An arginine on one of the target's helices is the landmark of this site: the starting binder hydrogen-bonds to it through its backbone and rests side chains against it. The target is a DMP19 family protein from Flavobacteriaceae, possibly a single domain of it, and the binder is a 63-residue minibinder.

Target sequence: METVLEMDREDLIVTEIDTYLNEISNYGQEIEKLNSSQRVLLIIENLQREINNGGFKQFYWNSSGDYAMETVDTLKQIGATITAGVVKKANDQFPDGLVPEDRDKRGEVLNLIGEKSSEYWNALDLKFYGPNKETGIWEIDDLPNLLIKFVKANKADFEK

Starting binder: MRFRFYRTPENRPEIPAELLEEVYEMLENGTKEEAREAILIAMRFISDREIMEKLGEIYKKLQ

Backbone model:
Amino acid sequence: METVLEMDREDLIVTEIDTYLNEISNYGQEIEKLNSSQRVLLIIENLQREINNGGFKQFYWNSSGDYAMETVDTLKQIGATITAGVVKKANDQFPDGLVPEDRDKRGEVLNLIGEKSSEYWNALDLKFYGPNKETGIWEIDDLPNLLIKFVKANKADFEK
Amino acid sequence: MRFRFYRTPENRPEIPAELLEEVYEMLENGTKEEAREAILIAMRFISDREIMEKLGEIYKKLQ
């Protein structure tokens, strides 16, 4: 952990921790093995990874969607209130704003809400890919910076 | 350097393949530190479990 915190690129510190947490949690399938701070980091890094790779649509299809409801509160916990709002808007495409934790049930809902939800999610994905092109302002929080601050504030929870 | 991206600019789906190519380049021609950094950056964009596991195994061997 000390070596990770001393890396030249602070944003890579979070990524290295995430890599370890995925290993010990069997890539999120055993998230209960993580302490509460480790869980925060894994959940938010999984959100970013899935959106980076395939957007909100992929986030919900994959096991990361098992904790989509918790993701909103987790973002609020680290002060990422703008991003929490974006994720809540994405979750609200599900009936009653309730994303099923069960992957099979969630997949059935994804098949039913169809193309319209995909278009809505694609527009939200753009907020993660760059600042608003007209304003030059990011419409999500600086998650890498907030996660670095969170790790430093909770160092004991990331020590092995 | 190519390692400065954290998010996918402009929804570029080719980025994961380019990052894997960079990992291979650094493994063959870079330092251990360069290869380790390339792997961590690739981990931000690659969600395939088998690939993540292989990259993690390589990462540990580069200590």

Nothing here is measured in a lab: the structures are predicted, and each effect is judged from the modelled interface. Each step makes one replacement in the working design, the best binder so far, and is compared with it.

The first step is E53L, in the binder's third helix, where the glutamate lies against target Y27. Predicted binding is weaker. The model cannot place this variant with confidence, so there are no new contacts to explain why leucine serves less well.

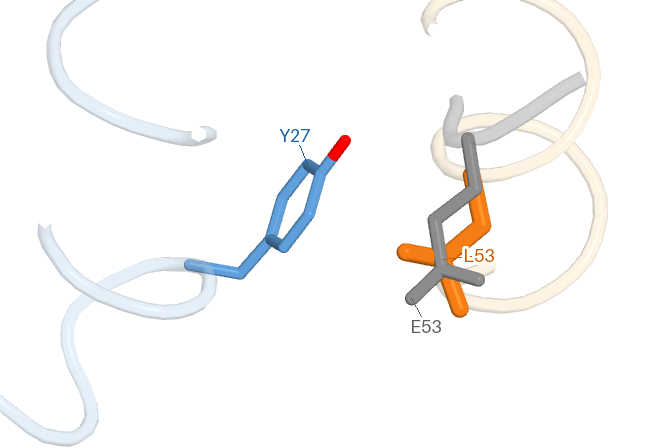
E53L beside target Y27, with the old side chain in gray, the new one in orange and target residues in blue. These views use one predicted model apiece and draw its polar contacts as dashes; the text counts only contacts that most of the models share.

Next comes F45I, in the second helix. The binder's phenylalanine rests on target N52, while its backbone hydrogen-bonds to target N53. The replacement is predicted to destabilize the complex greatly. No reliable pose emerges, but a branched isoleucine may be a poor substitute for a flat ring lying over an amide.

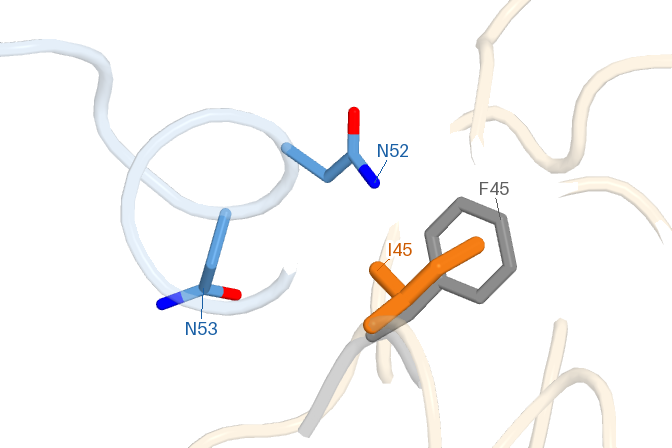
F45I with target N52 and N53.

F45N puts a small polar group in place of that same ring on target N52. Predicted binding is weaker, and the pose is again uncertain. Asparagine could in principle pair with the target's asparagines, but it probably gives up too much contact surface.

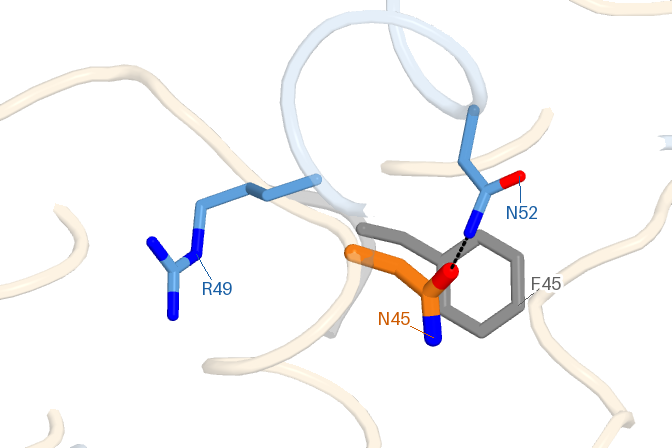
F45N with target R49 and N52.

M43Q alters a second-helix methionine whose only steady contact is a backbone hydrogen bond to target R49, the landmark arginine. It is predicted to destabilize the complex. With no trustworthy pose, one can only suggest that a flexible polar chain offers less to pack against than methionine does.

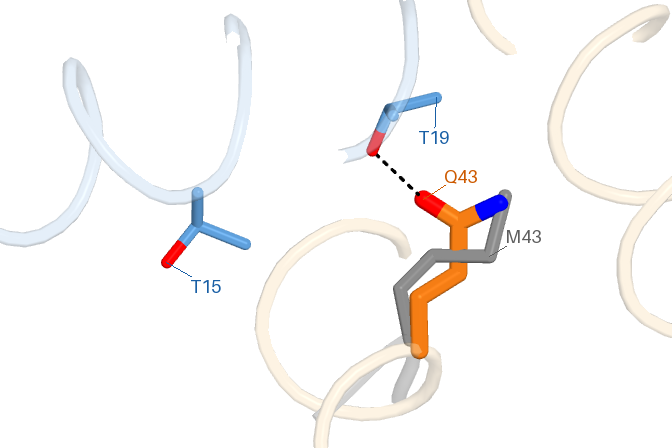
M43Q with target T15 and T19.

M43Y tries an aromatic ring at this position, where the methionine touches target R49 through its backbone. Predicted binding is much stronger, and this becomes the working design. Y43 keeps the backbone bond, nestles against target T15, D18, T19 and R49, and hydrogen-bonds to target N22. The pose shifts, and binder R12 now reaches target Y129. Tyrosine probably suits this spot because its ring fills space that methionine leaves unused while its hydroxyl finds a polar partner.

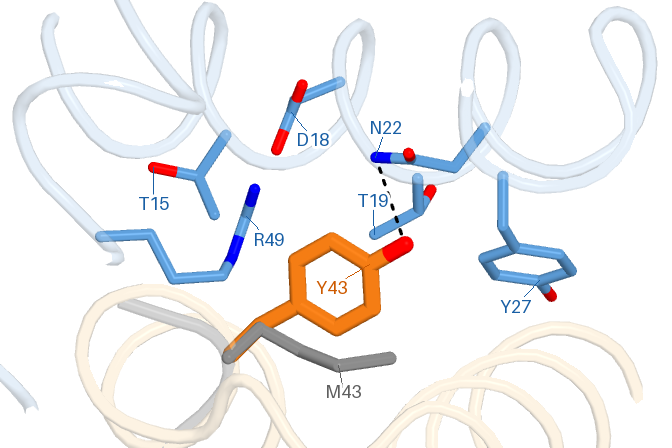
M43Y among target T15, D18, T19, N22, Y27 and R49.

Y59F removes the hydroxyl from a third-helix tyrosine that both hydrogen-bonds to and leans on target E16. Predicted binding is essentially unchanged, so Y59 stays. The phenylalanine still leans on E16, though the pose moves and binder R12 and I41 lose their contacts with target Y129 and M7. The hydrogen bond to E16 seems dispensable.

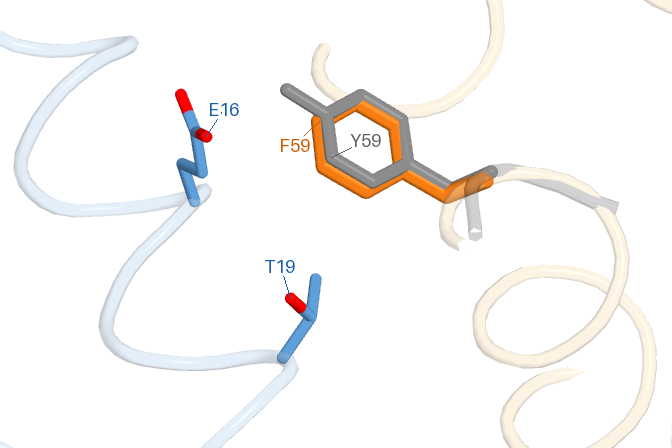
Y59F with target E16 and T19.

In the binder's N-terminal loop, T8S trims a threonine that only grazes target M1 and Y129. The predicted effect is neutral, and T8 is kept. Serine makes no lasting contact, and binder I41 slips off target M7. The threonine presumably has little to lose.

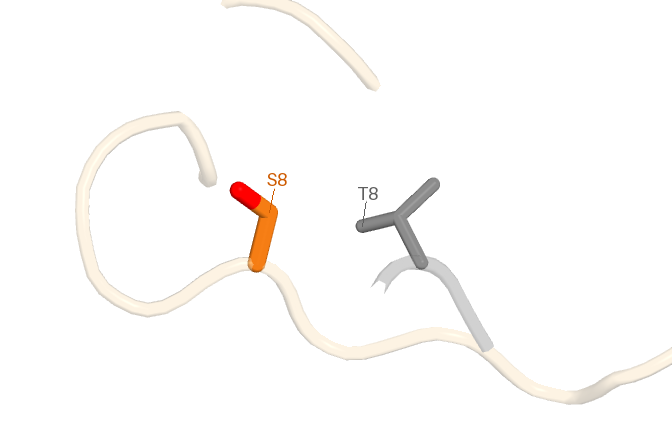
T8S, with the old binder laid onto the new pose and no target residue near enough to draw.

R12M changes the first-helix arginine that lies against target Y129 and hydrogen-bonds to it. The complex is predicted to be about as stable as before, and R12 remains. Methionine packs against target N52 and Y129, while binder R7 gains a hydrogen bond to target N52 and binder F45 meets target L5. These gains may offset the lost bond.

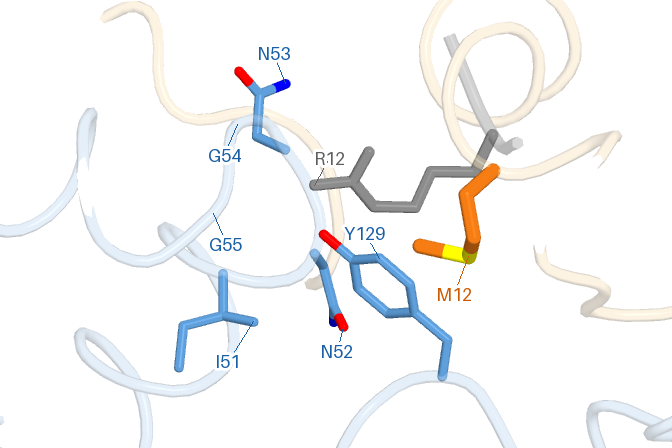
R12M near target N52, N53, G54 and Y129.

F45L returns to the binder's ring on target N52, with its backbone bond to target N53. Predicted binding is much weaker. Leucine keeps that bond but no longer covers N52. The pose shifts, breaking the hydrogen bonds from binder R44's backbone to target N52 and from binder R12 to target Y129. Since isoleucine and asparagine also fall short, the position appears to need the broad, flat ring, and hydrophobicity alone is not enough.

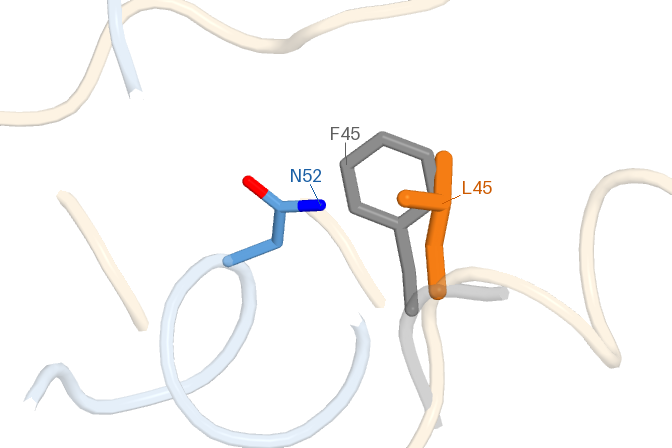
F45L with target N52.

M1L replaces the binder's first residue, which has no persistent contact with the target. It is predicted to stabilize the complex and joins the working design. Leucine only brushes target D11, and binder R7 gains a hydrogen bond to target N52. The leucine's own contacts do not explain the gain, which may come indirectly from how the loop settles.

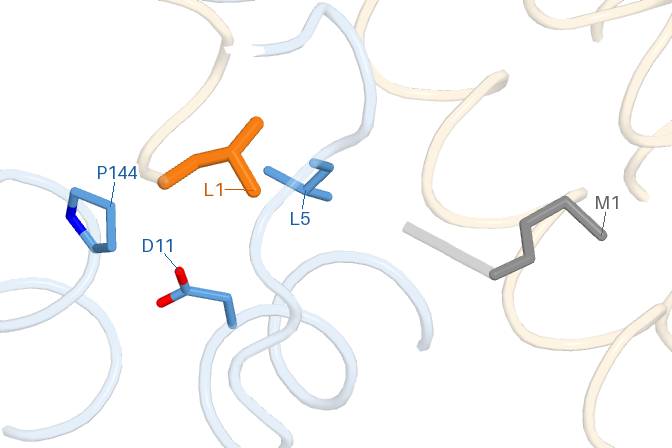
M1L near target L5, D11 and P144, with the old binder laid onto the new pose.

E33A shortens a second-helix glutamate that sits just within reach of target R9. Predicted binding holds steady, and E33 is retained. Alanine makes no steady contact, which suggests that these opposite charges contribute little at such a distance.

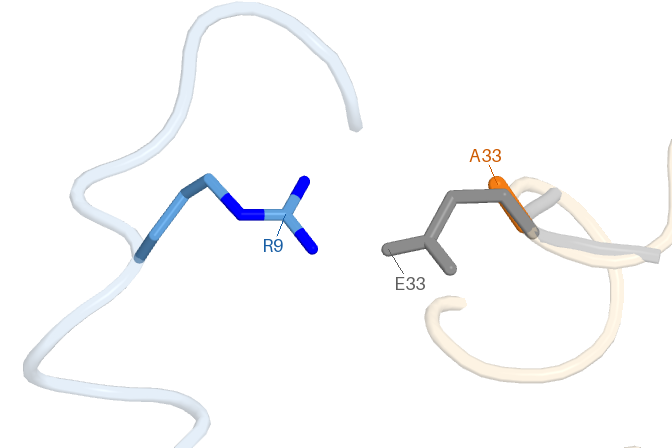
E33A with target R9.

M52Y enlarges a third-helix methionine that packs against target Y27 and R49. This replacement is predicted to destabilize the complex. The tyrosine touches the same residues, but binder Y43 loses its packing on target D18 and R49 and its hydrogen bond to target N22. New contacts elsewhere, including a hydrogen bond from binder S47 to target E50, do not compensate. The added ring probably crowds Y43 out of position.

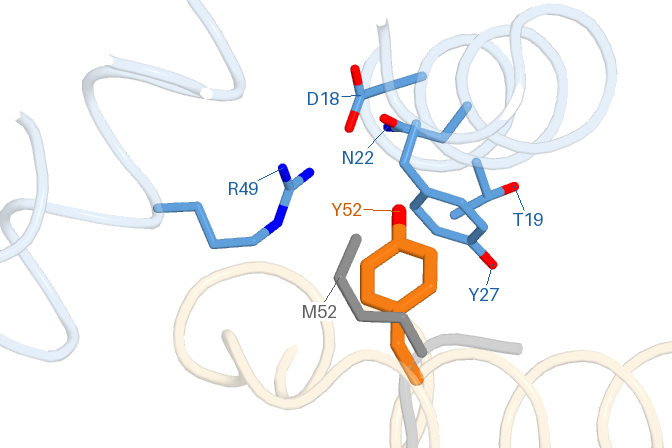
M52Y with target D18, T19, N22, Y27 and R49.

Back in the N-terminal loop, F5W enlarges a ring that skims target Y129 and G130. Predicted binding hardly differs, so F5 stays. Tryptophan lies against target M1 and T3 instead, suggesting that this loop can change partners at little cost or benefit.

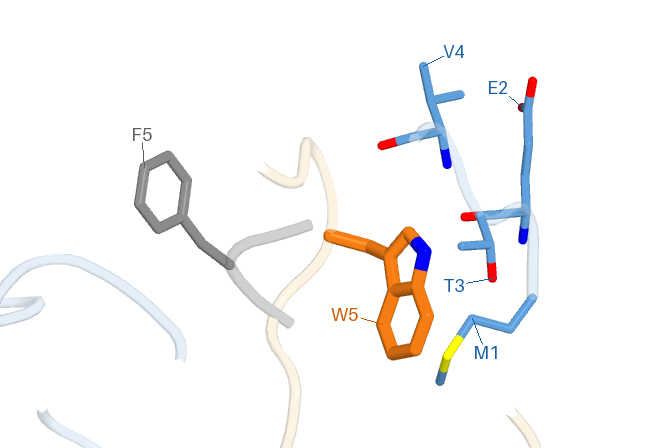
F5W with target M1, E2, T3 and V4, with the old binder laid onto the new pose.

F3L alters a nearby loop phenylalanine that has no regular partner on the target. The predicted stability of the complex is about the same, and F3 is kept. L3 forms a backbone-to-backbone hydrogen bond with target L5, and binder F5 packs on that residue too. As with the tryptophan, new loop contacts bring no clear advantage.

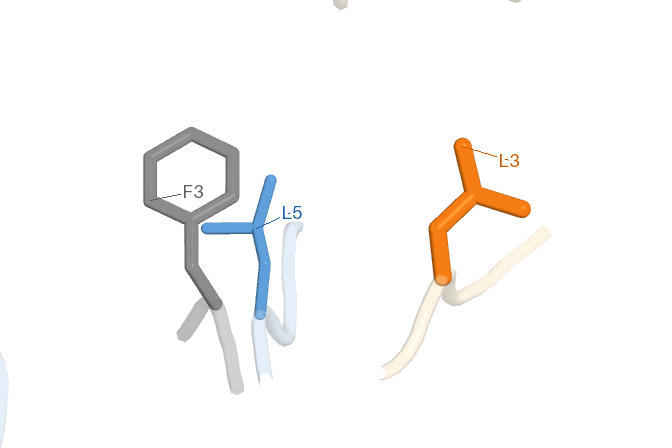
F3L beside target L5, with the old binder laid onto the new pose.

G56R adds a side chain in the third helix, where glycine makes no steady contact with the target. Predicted binding is stronger, and the replacement is carried forward. R56 lies along target T19 and Y20, hydrogen-bonds to T19 and forms a salt bridge with target E23. Binder R4, F5 and N11 gain contacts with target E6, L5 and M1, although binder R36 loses its salt bridge to target E16. Arginine likely helps by spanning an empty gap and bringing a positive charge to an acidic surface.

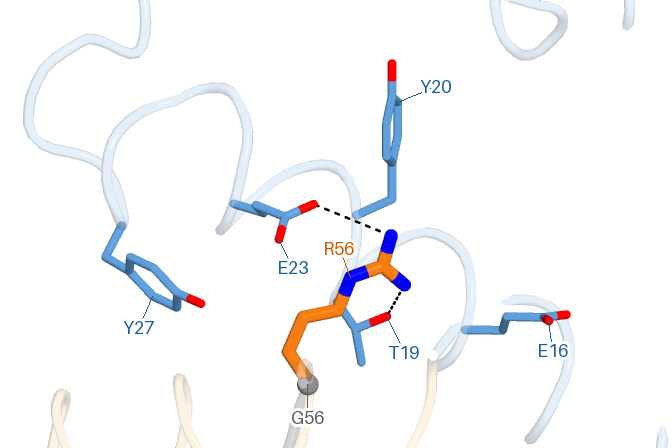
G56R with target E16, T19, Y20, E23 and Y27.

R56L exchanges that arginine, which touches target T19, Y20 and E23, for a shorter, uncharged residue. Predicted binding is weaker. Leucine merely rests on E23, and binder R4 and F5 lose contacts with the target's N-terminal loop. Taken with glycine, this suggests that the position rewards arginine's reach and polar tip more than simple bulk.

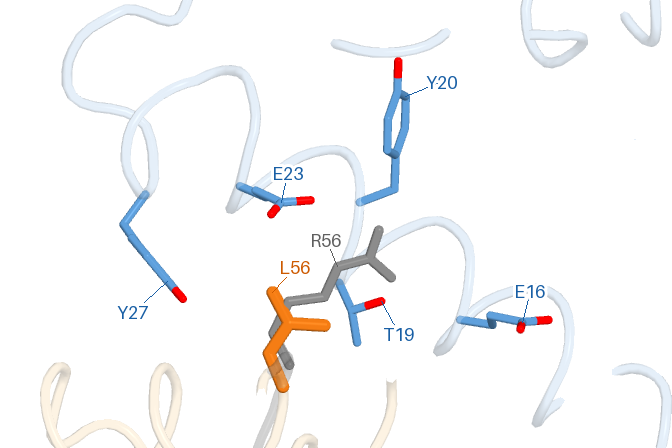
R56L with target E16, T19, Y20, E23 and Y27.

R49L changes the binder's own R49, in the third helix, which hydrogen-bonds to target N26 and packs against target N26 and Y27. It is predicted to destabilize the complex. Leucine keeps only the Y27 contact. The pose shifts, and although binder R44 gains a bond to the backbone of target D11, binder R4 and F5 again lose contacts. A long hydrogen-bond donor probably helps hold this edge in place.

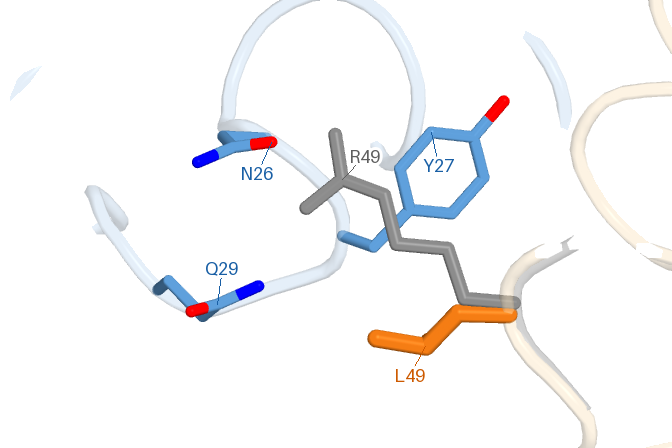
Binder R49L with target N26, Y27 and Q29.

F3Y adds a hydroxyl to the binder's loop phenylalanine, which now lightly touches target L5. Predicted binding is much the same, and F3 remains. Tyrosine makes only glancing contact with target T3 and N52, and binder N11 leaves target M1. With leucine also tolerated, this position seems undemanding.

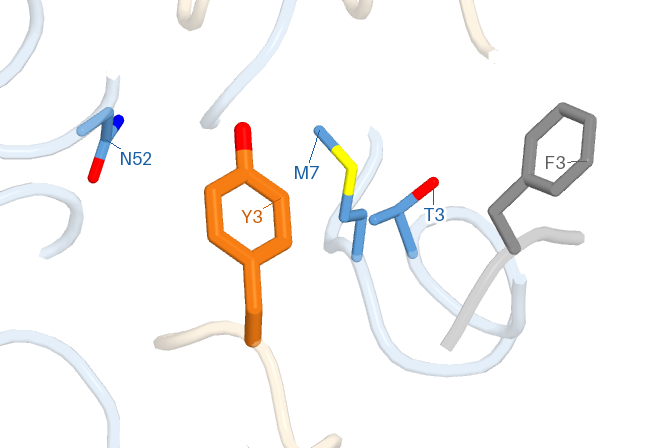
F3Y with target T3, M7 and N52, with the old binder laid onto the new pose.

R4V replaces a binder loop arginine that packs on target V4 and E6, pairs backbones with V4 and forms a salt bridge with E6. No appreciable change in binding is predicted, so R4 stays. Valine holds none of these contacts, and binder N11 and R44 lose links to target M1 and Q48. The contacts do not explain this tolerance, though exposed salt bridges between flexible segments often add little.

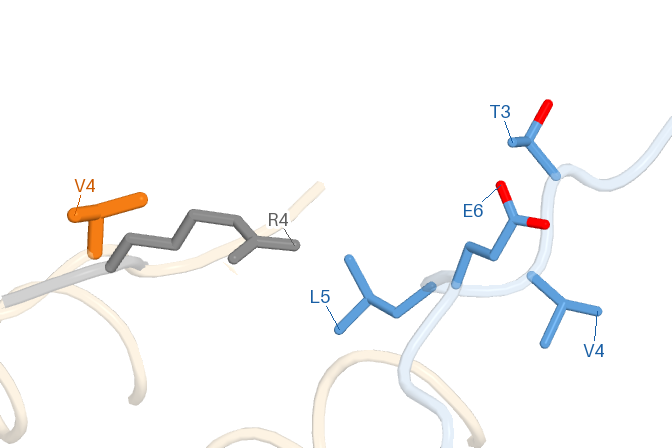
R4V with target T3, V4, L5 and E6.

The best design overall carries M1L, M43Y and G56R. Its predicted binding is much stronger than that of the starting binder, and its interface is modelled with confidence.

Final binder: LRFRFYRTPENRPEIPAELLEEVYEMLENGTKEEAREAILIAYRFISDREIMEKLREIYKKLQ

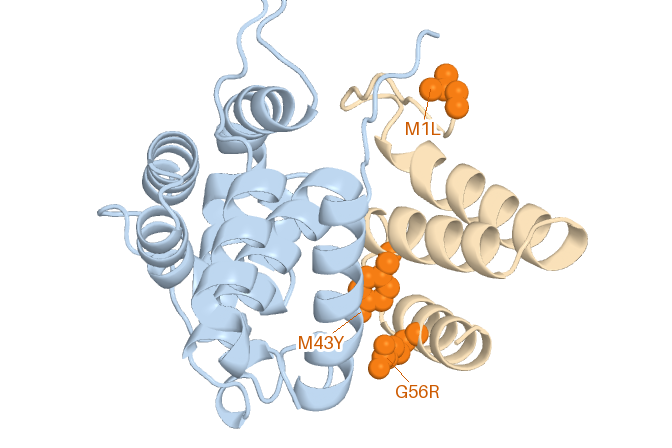
The whole final complex, with the target in pale blue, the binder in pale orange and the side chains that differ from the start as orange spheres.

The predictions favor a binder anchored by aromatic residues on its second helix. Position 43 wants a tyrosine that lies against target T15, D18, T19 and R49 and reaches N22, and position 45 wants a phenylalanine over target N52. On the binder's third helix, they favor arginine at 56 for target T19, Y20 and E23, arginine at 49 for target N26 and Y27, and methionine at 52 and glutamate at 53 beside target Y27. Leucine at binder position 1 helps for unclear reasons, while the other positions tried in the N-terminal loop, along with 12, 33 and 59, tolerate their replacements. The predictions argue against glutamine at binder position 43, giving up the ring at 45, crowding Y43 with a ring at 52, and putting leucine in place of the long charged side chains at 49, 53 or 56.